The target is a bacterial transposase.

Target sequence: MIVNKLNEWRIATSTNGHEIQVKVIPLKRIQNALTGKTWVEVGKAIQLKSGEEVGLNLDGKSFYASYNQLYRLN

Starting nanobody, numbered sequentially rather than by an antibody scheme: EVKLVESGGGLVQPGGSLRLSCAASGRSISDYGMGWYRQTPGKQRDLVAGILRFDDLTYGDSVKGRFTISRDNTKNTVYLQMNSLKPEDTAVYYCAAYYLPFGREAGEWYWGQGTQVTVSS

Predicted complex (target, then binder):
């Protein structure tokens, strides 16, 4: 019934009011932790329609894209 | 590798003010997103305030209008001015540096050891 991949696309809005569709994915890294090989989430990535991926800012809800424009997830 | 050391925490009465400092060494803070987070026992760290890559500012909803984040790149230091303090602001406050490479790479977090802020009713 519901297409799960389409449900993952979200709207982000720039400071200028432009809207784009993006997908939020977690970024994981294998880290040398005290317990050895541990996955640690080190941020989130935003997948653009172009296929390009950019990271989320430290607030977990904004990112920079085209021409260093700040976008926020709605 | 950036190293972060917080200072300026302490005991303050409601309505009071504190200024936290985060001295960085090893790397210039101009290369990082810089932020303050706070944590109470048993809970996750919450964003308090941040300076993003191009100097855009972000604040947690509960501190907006009361706290101000700033930085001085020549002193390699980030500040948090905390005004109108409330008992719910009681927490350990951590300075964070977040390196987010352009493109597809994962970001990296660097944390200080924390400074305790206690707002007693």
């Amino acid at each position: 019934m519901i297409v799960n991949k389409l449900n993952e696309w979200r709207i982000a809005t720039s400071t200028n009011g432009h809207e784009i569709q993006v997908k939020v994915i977690p970024l994981k890294r294998i880290q040398n932790a005290l317990t050895g090989k541990t996955w640690v989430e080190v941020g989130k990535a935003i997948q653009l329609k172009s296929g390009e991926e950019v990271g989320l800012n430290l607030d977990g809800k904004s990112f920079y894209a085209s021409y260093n424009q700040l976008y926020r997830l709605n | 590798e950036v190293k972060l050391v917080e200072s300026g925490g302490g005991l303050v009465q409601p309505g009071g003010s504190l200024r936290l400092s985060c001295a960085a060494s090893g790397r210039s803070i101009s290369d990082y997103g810089m932020g303050w987070y706070r944590q109470t026992p048993g809970k996750q760290r919450d964003l308090v305030a941040g300076i993003l890559r191009f100097d855009d500012l972000t604040y947690g909803d509960s501190v907006k209008g009361r706290f101000t984040i700033s930085r001085d790149n020549t002193k390699n230091t980030v500040y948090l001015q905390m005004n109108s303090l409330k008992p719910e602001d009681t927490a350990v406050y951590y300075c964070a540096a977040y390196y987010l490479p352009f493109g597809r790479e994962a970001g990296e977090w660097y944390w200080g050891q924390g400074t305790q802020v206690t707002v007693s009713s």

All structures and changes in binding described here were predicted by computation, not measured.

## Round 1: D56S+L57Q+W109M

D56S+L57Q+W109M was predicted to weaken binding greatly. In the starting nanobody's CDR2, D56 hydrogen-bonded to target Y64 and rested against target L70, while L57 only grazed target R72. In CDR3, W109 lay against target L58. The variant could not be placed reliably, and no single mutation could be blamed. The start remained the working design.

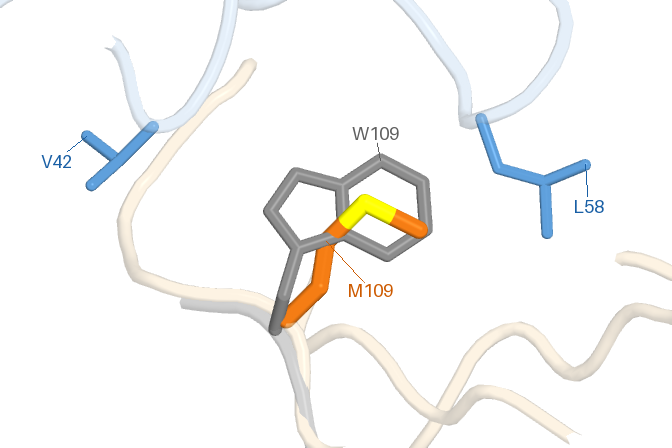
W109M laid onto the earlier design's pose, with the old side chain in gray, the new one in orange and target V42 and L58 in blue. Each close-up shows one of several predicted models, with close polar atoms joined by dashes; a bond that most other predictions lack is treated as absent in the text.

## Round 2: L52W+F54Q+W109G

L52W+F54Q+W109G gave a large predicted loss. In CDR2, L52 had nestled against target N57, L58 and Y64, and F54 against target Y64 and N68. Crowding at 52 or losing the rings at 54 and 109 might have been responsible, but there was no dependable model of the complex to check.

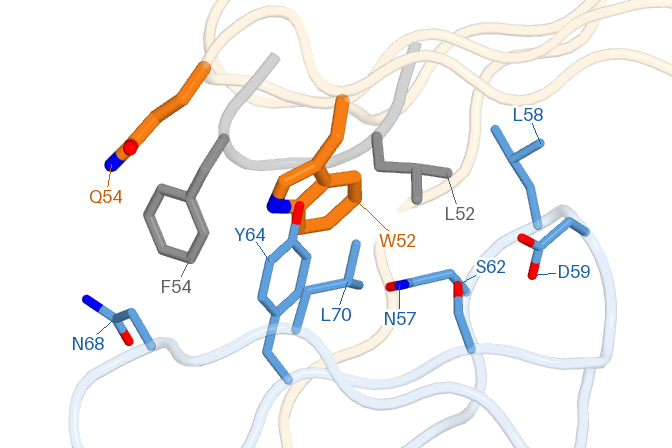
L52W and F54Q laid onto the earlier design's pose, near target N57, L58, Y64 and N68.

## Round 3: M34V+L52I+W109L

With M34V+L52I+W109L, computed binding went down sharply. M34, in CDR1, had only brushed target L58, which binder L52 and W109 both contacted more fully. All three replacements were hydrophobic, yet no convincing binding position emerged, suggesting that shape mattered too. Every variant so far had replaced W109, making it a suspect, though never in isolation.

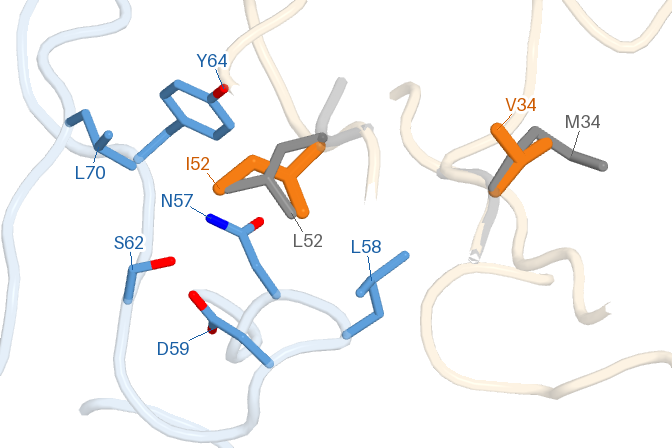
L52I and M34V laid onto the earlier design's pose, near target N57, L58 and Y64.

## Round 4: G33Q

G33Q, in CDR1, was predicted to strengthen binding. Glycine, having no side chain, had scarcely reached target L58. Glutamine lay against target N57 and L58, hydrogen-bonding to N57 and to the backbone of L58. Its length and amide tip seemed well suited to a loop offering polar groups beside a hydrophobic side chain. This became the working design.

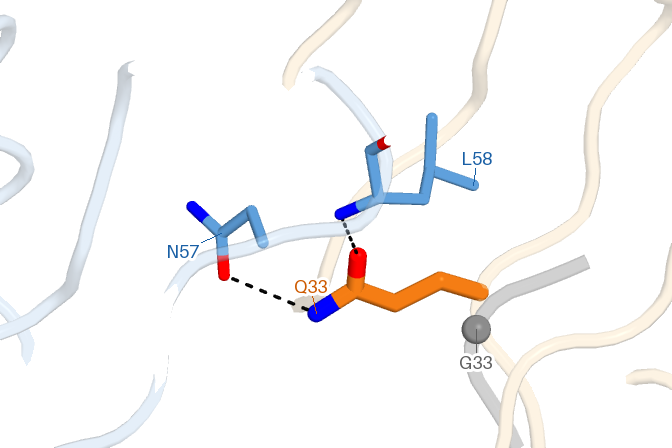
G33Q beside target N57 and L58.

## Round 5: G50L

G50L was predicted to diminish binding severely. This CDR2 glycine had sat just within reach of target L58, and the leucine variant yielded no trustworthy arrangement on the target. There may simply have been no room: a glycine near an interface does not always mark a gap to fill.

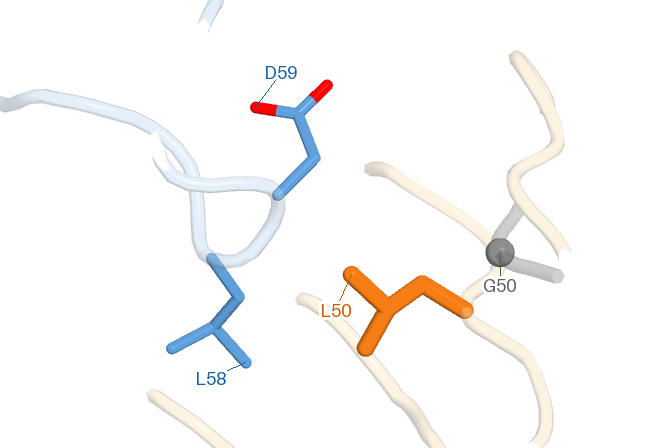
G50L near target L58 and D59.

## Round 6: Q33F

Q33F was predicted to be very harmful. Phenylalanine cannot make glutamine's hydrogen bonds to target N57 and the L58 backbone, and its rigid ring needs more space. Either could explain the result, although the modelled complex was too uncertain to show new contacts. Q33 stayed.

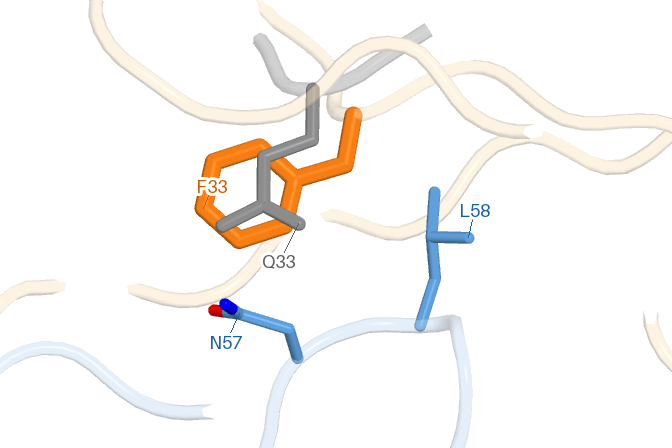
Q33F beside target N57 and L58.

## Round 7: G50S+Y98T+G103D

Computed binding went down with G50S+Y98T+G103D. Binder S50 only skimmed target D59. In CDR3, T98 kept the tyrosine's contact with target L58, while D103 lost the glycine's faint contacts with target E53, V54 and G55.

The nanobody also shifted. Its A96 now met target L58, and its E108 touched target V42 and formed a salt bridge with target R29. However, binder R104 lost its salt bridge to target E53, and binder D56 left target L70. The trade appeared unfavorable, though no one mutation could be held responsible.

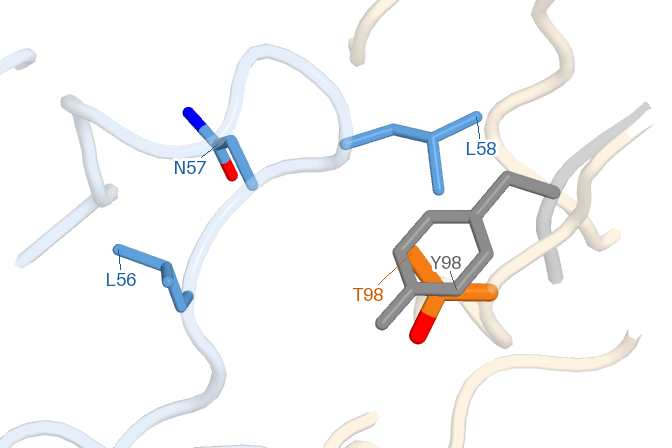
Y98T near target L56, N57 and L58.

## Round 8: L52Y

L52Y brought a predicted loss. Tyrosine preserved the leucine's contacts with target N57, L58 and Y64 and added a hydrogen bond to target D59. Elsewhere, binder L47 gained contact with target L58, while binder T58 parted from target D59. These contacts did not readily explain the loss.

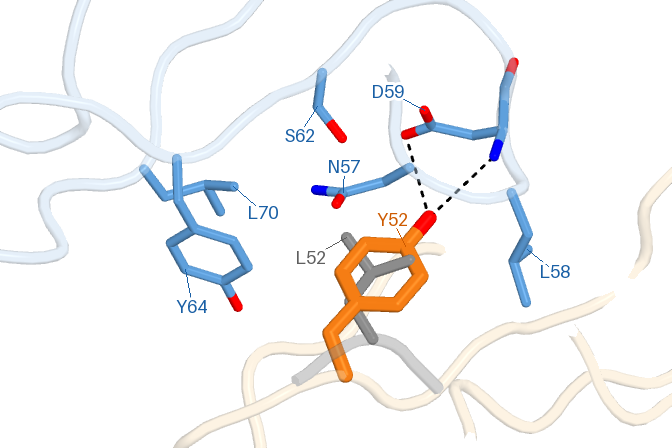
L52Y among target N57, L58, D59 and Y64.

## Round 9: F54A

F54A was predicted to be harmless, with no clear benefit. Alanine gave up the ring's contacts with target Y64 and N68, but its CDR2 neighbors may have compensated: L52 reached target L70, R53 hydrogen-bonded to target N68, and D56 settled against target Y64. The working design kept F54.

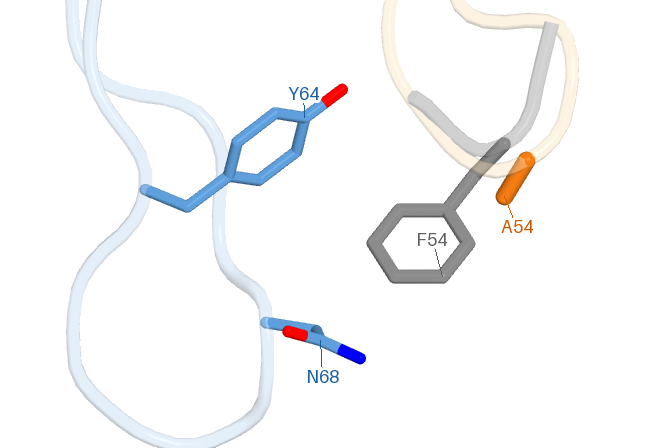
F54A beside target Y64 and N68.

## Round 10: R53K

R53K left computed binding essentially unchanged and was not carried forward. Like arginine, lysine leaned on target Y64 and hydrogen-bonded to it through the binder's backbone. Such a bond needs no particular side chain, which probably explained the tolerance.

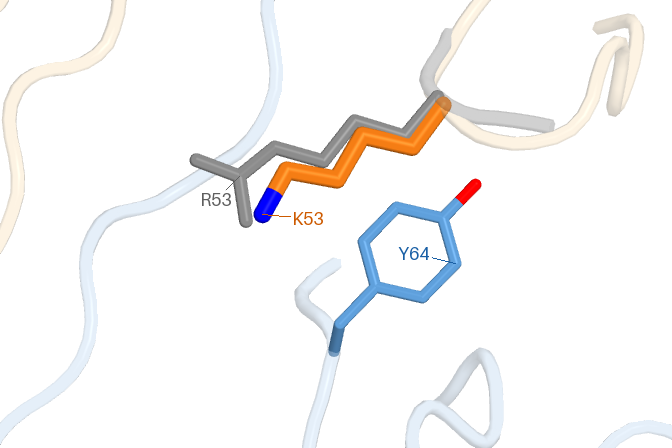
R53K beside target Y64.

## Round 11: Q33S

Q33S was predicted to weaken binding. Serine still touched target L58 but lost the hydrogen bond to its backbone, along with the interactions with target N57. In CDR2, the backbone hydrogen bond to target Y64 passed from R53 to F54. Although polar, serine was apparently too short to do glutamine's job.

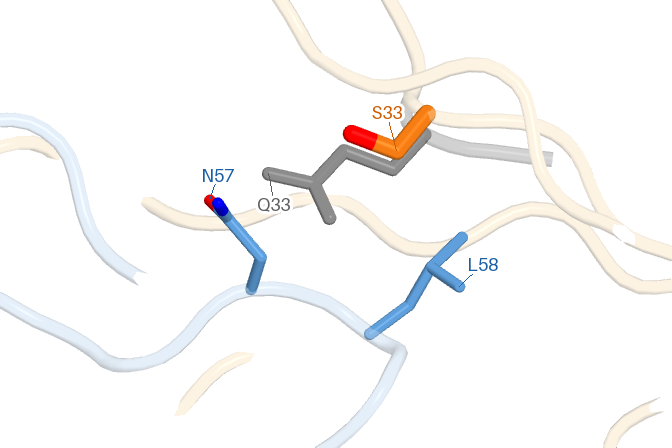
Q33S beside target N57 and L58.

## Round 12: F54W

F54W was predicted to be roughly neutral and was not kept. The larger ring met the same target residues, Y64 and N68, while binder L52 and D56 gained packing against target L70 and Y64, respectively. With alanine and tryptophan both tolerated, size at 54 seemed to matter little in this design.

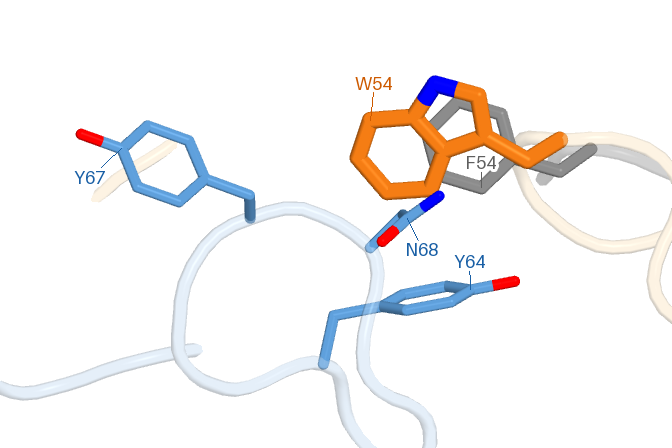
F54W near target Y64, Y67 and N68.

## Round 13: D56H+F102R+E105R

D56H+F102R+E105R was predicted to boost binding. H56 retained aspartate's hydrogen bond to target Y64 and contact with target L70, and also packed against Y64, as a polar ring can. In CDR3, R102 lightly touched target Y67, where phenylalanine had no stable partner. E105 had only grazed target L27, but R105 lay along target L27 and E53 and took over the salt bridge to E53 from binder R104.

Binder Y98 also gained a hydrogen bond to the backbone of target L56, F54 reached target Y67, and L52 traded target Y64 for L70. Replacing a negative charge with a positive one near E53 plausibly helped, but the credit belonged to the set. All three mutations joined the working design.

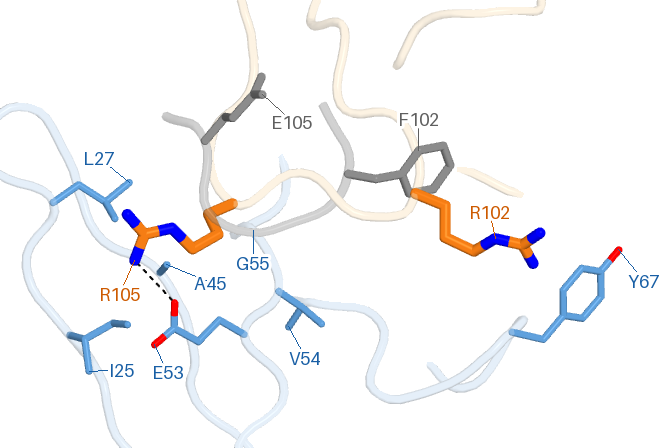
E105R and F102R near target L27, E53 and Y67.

## Round 14: F54G+E108T+W109Y

F54G+E108T+W109Y was predicted to diminish binding. G54 kept only a glancing contact with target Y64, losing Y67 and N68, and binder H56 no longer packed against Y64. In CDR3, position 108 had no lasting target contact either way, while Y109 exchanged tryptophan's packing against target L58 for a hydrogen bond to its backbone.

Binder L47 gained contact with target L58, and R102 a hydrogen bond to target N68. Lost packing or glycine's flexibility may have outweighed these additions.

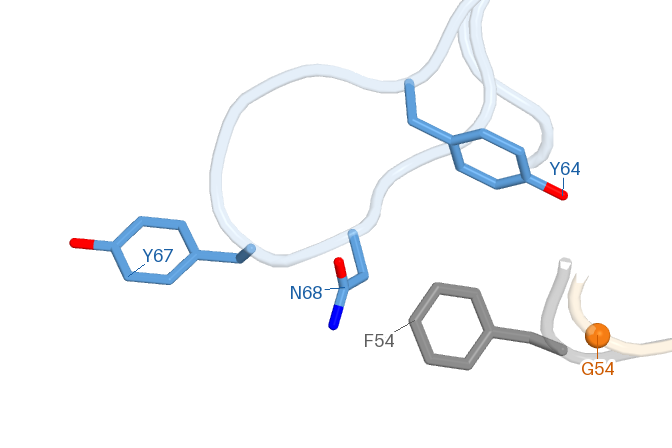
F54G near target Y64, Y67 and N68.

## Round 15: Q33R+Y98F+A106E

Computed binding fell steeply with Q33R+Y98F+A106E. R33 still hydrogen-bonded to target N57 and now reached target Y64, but lost the bond to target L58's backbone. F98 stayed against target N57 and L58 but, lacking a hydroxyl, lost the bond to target L56's backbone. In CDR3, E106 made fuller contact with target L27 than alanine had and formed a salt bridge with target R29. The missing backbone bonds were a plausible cause, though these mutations were not tried separately.

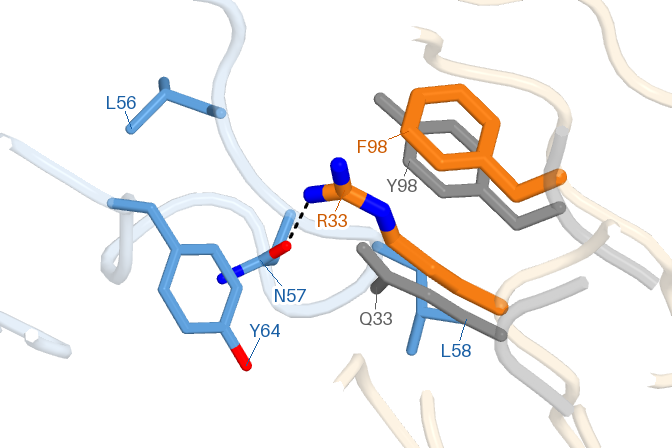
Q33R and Y98F near target L56, N57, L58 and Y64.

## Round 16: R53W

R53W made little difference to predicted binding, so R53 stayed. Tryptophan kept both the contact with target Y64 and the hydrogen bond from the binder's backbone. As lysine had done the same, neither charge nor exact shape appeared important here.

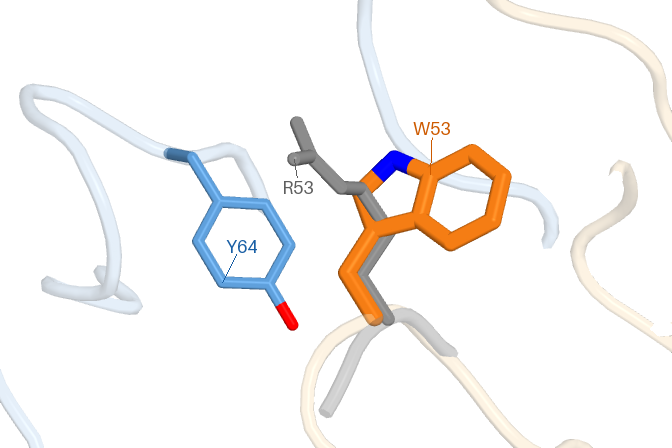
R53W beside target Y64.

## The final design

The best design in the series carried G33Q+D56H+F102R+E105R. It was predicted to bind far better than the start, with moderate confidence in the modelled interface.

Final sequence: EVKLVESGGGLVQPGGSLRLSCAASGRSISDYQMGWYRQTPGKQRDLVAGILRFDHLTYGDSVKGRFTISRDNTKNTVYLQMNSLKPEDTAVYYCAAYYLPRGRRAGEWYWGQGTQVTVSS

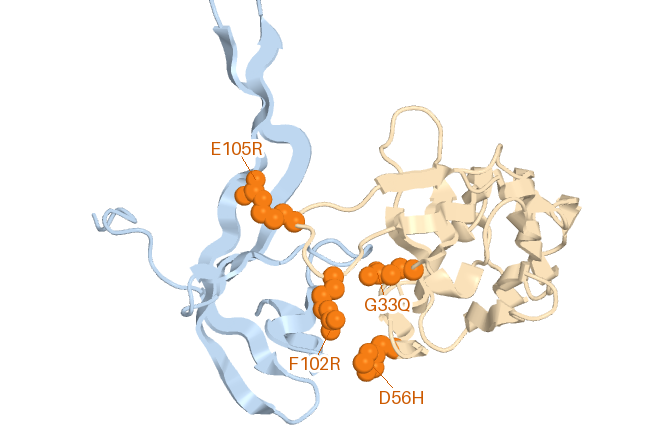
The whole final complex, with the target in pale blue, the nanobody in pale orange and the side chains that differ from the start as orange spheres.

## What this target wants

The predictions favored a binder that combined packing and backbone hydrogen bonds along the target loop from G55 to D59. The clearest preference was for glutamine at binder position 33, which outperformed glycine, serine and phenylalanine. Binder Y98 and framework Y37 also bonded to this loop's backbone, while L47, L52, L100 and W109 supplied hydrophobic contacts.

Beyond the loop, the favored design placed a polar ring, H56, against target Y64 and L70, and a positive side chain, R105, beside target E53. Both were assessed only together with R102. Binder positions 53 and 54 tolerated every single substitution tried.

The predictions argued against leucine in place of binder G50 and tyrosine in place of L52. Less directly, because other mutations came along, they also discouraged replacing W109 or Y98. An added hydrogen bond or salt bridge did not guarantee a predicted gain, especially when existing contacts with the target loop were lost.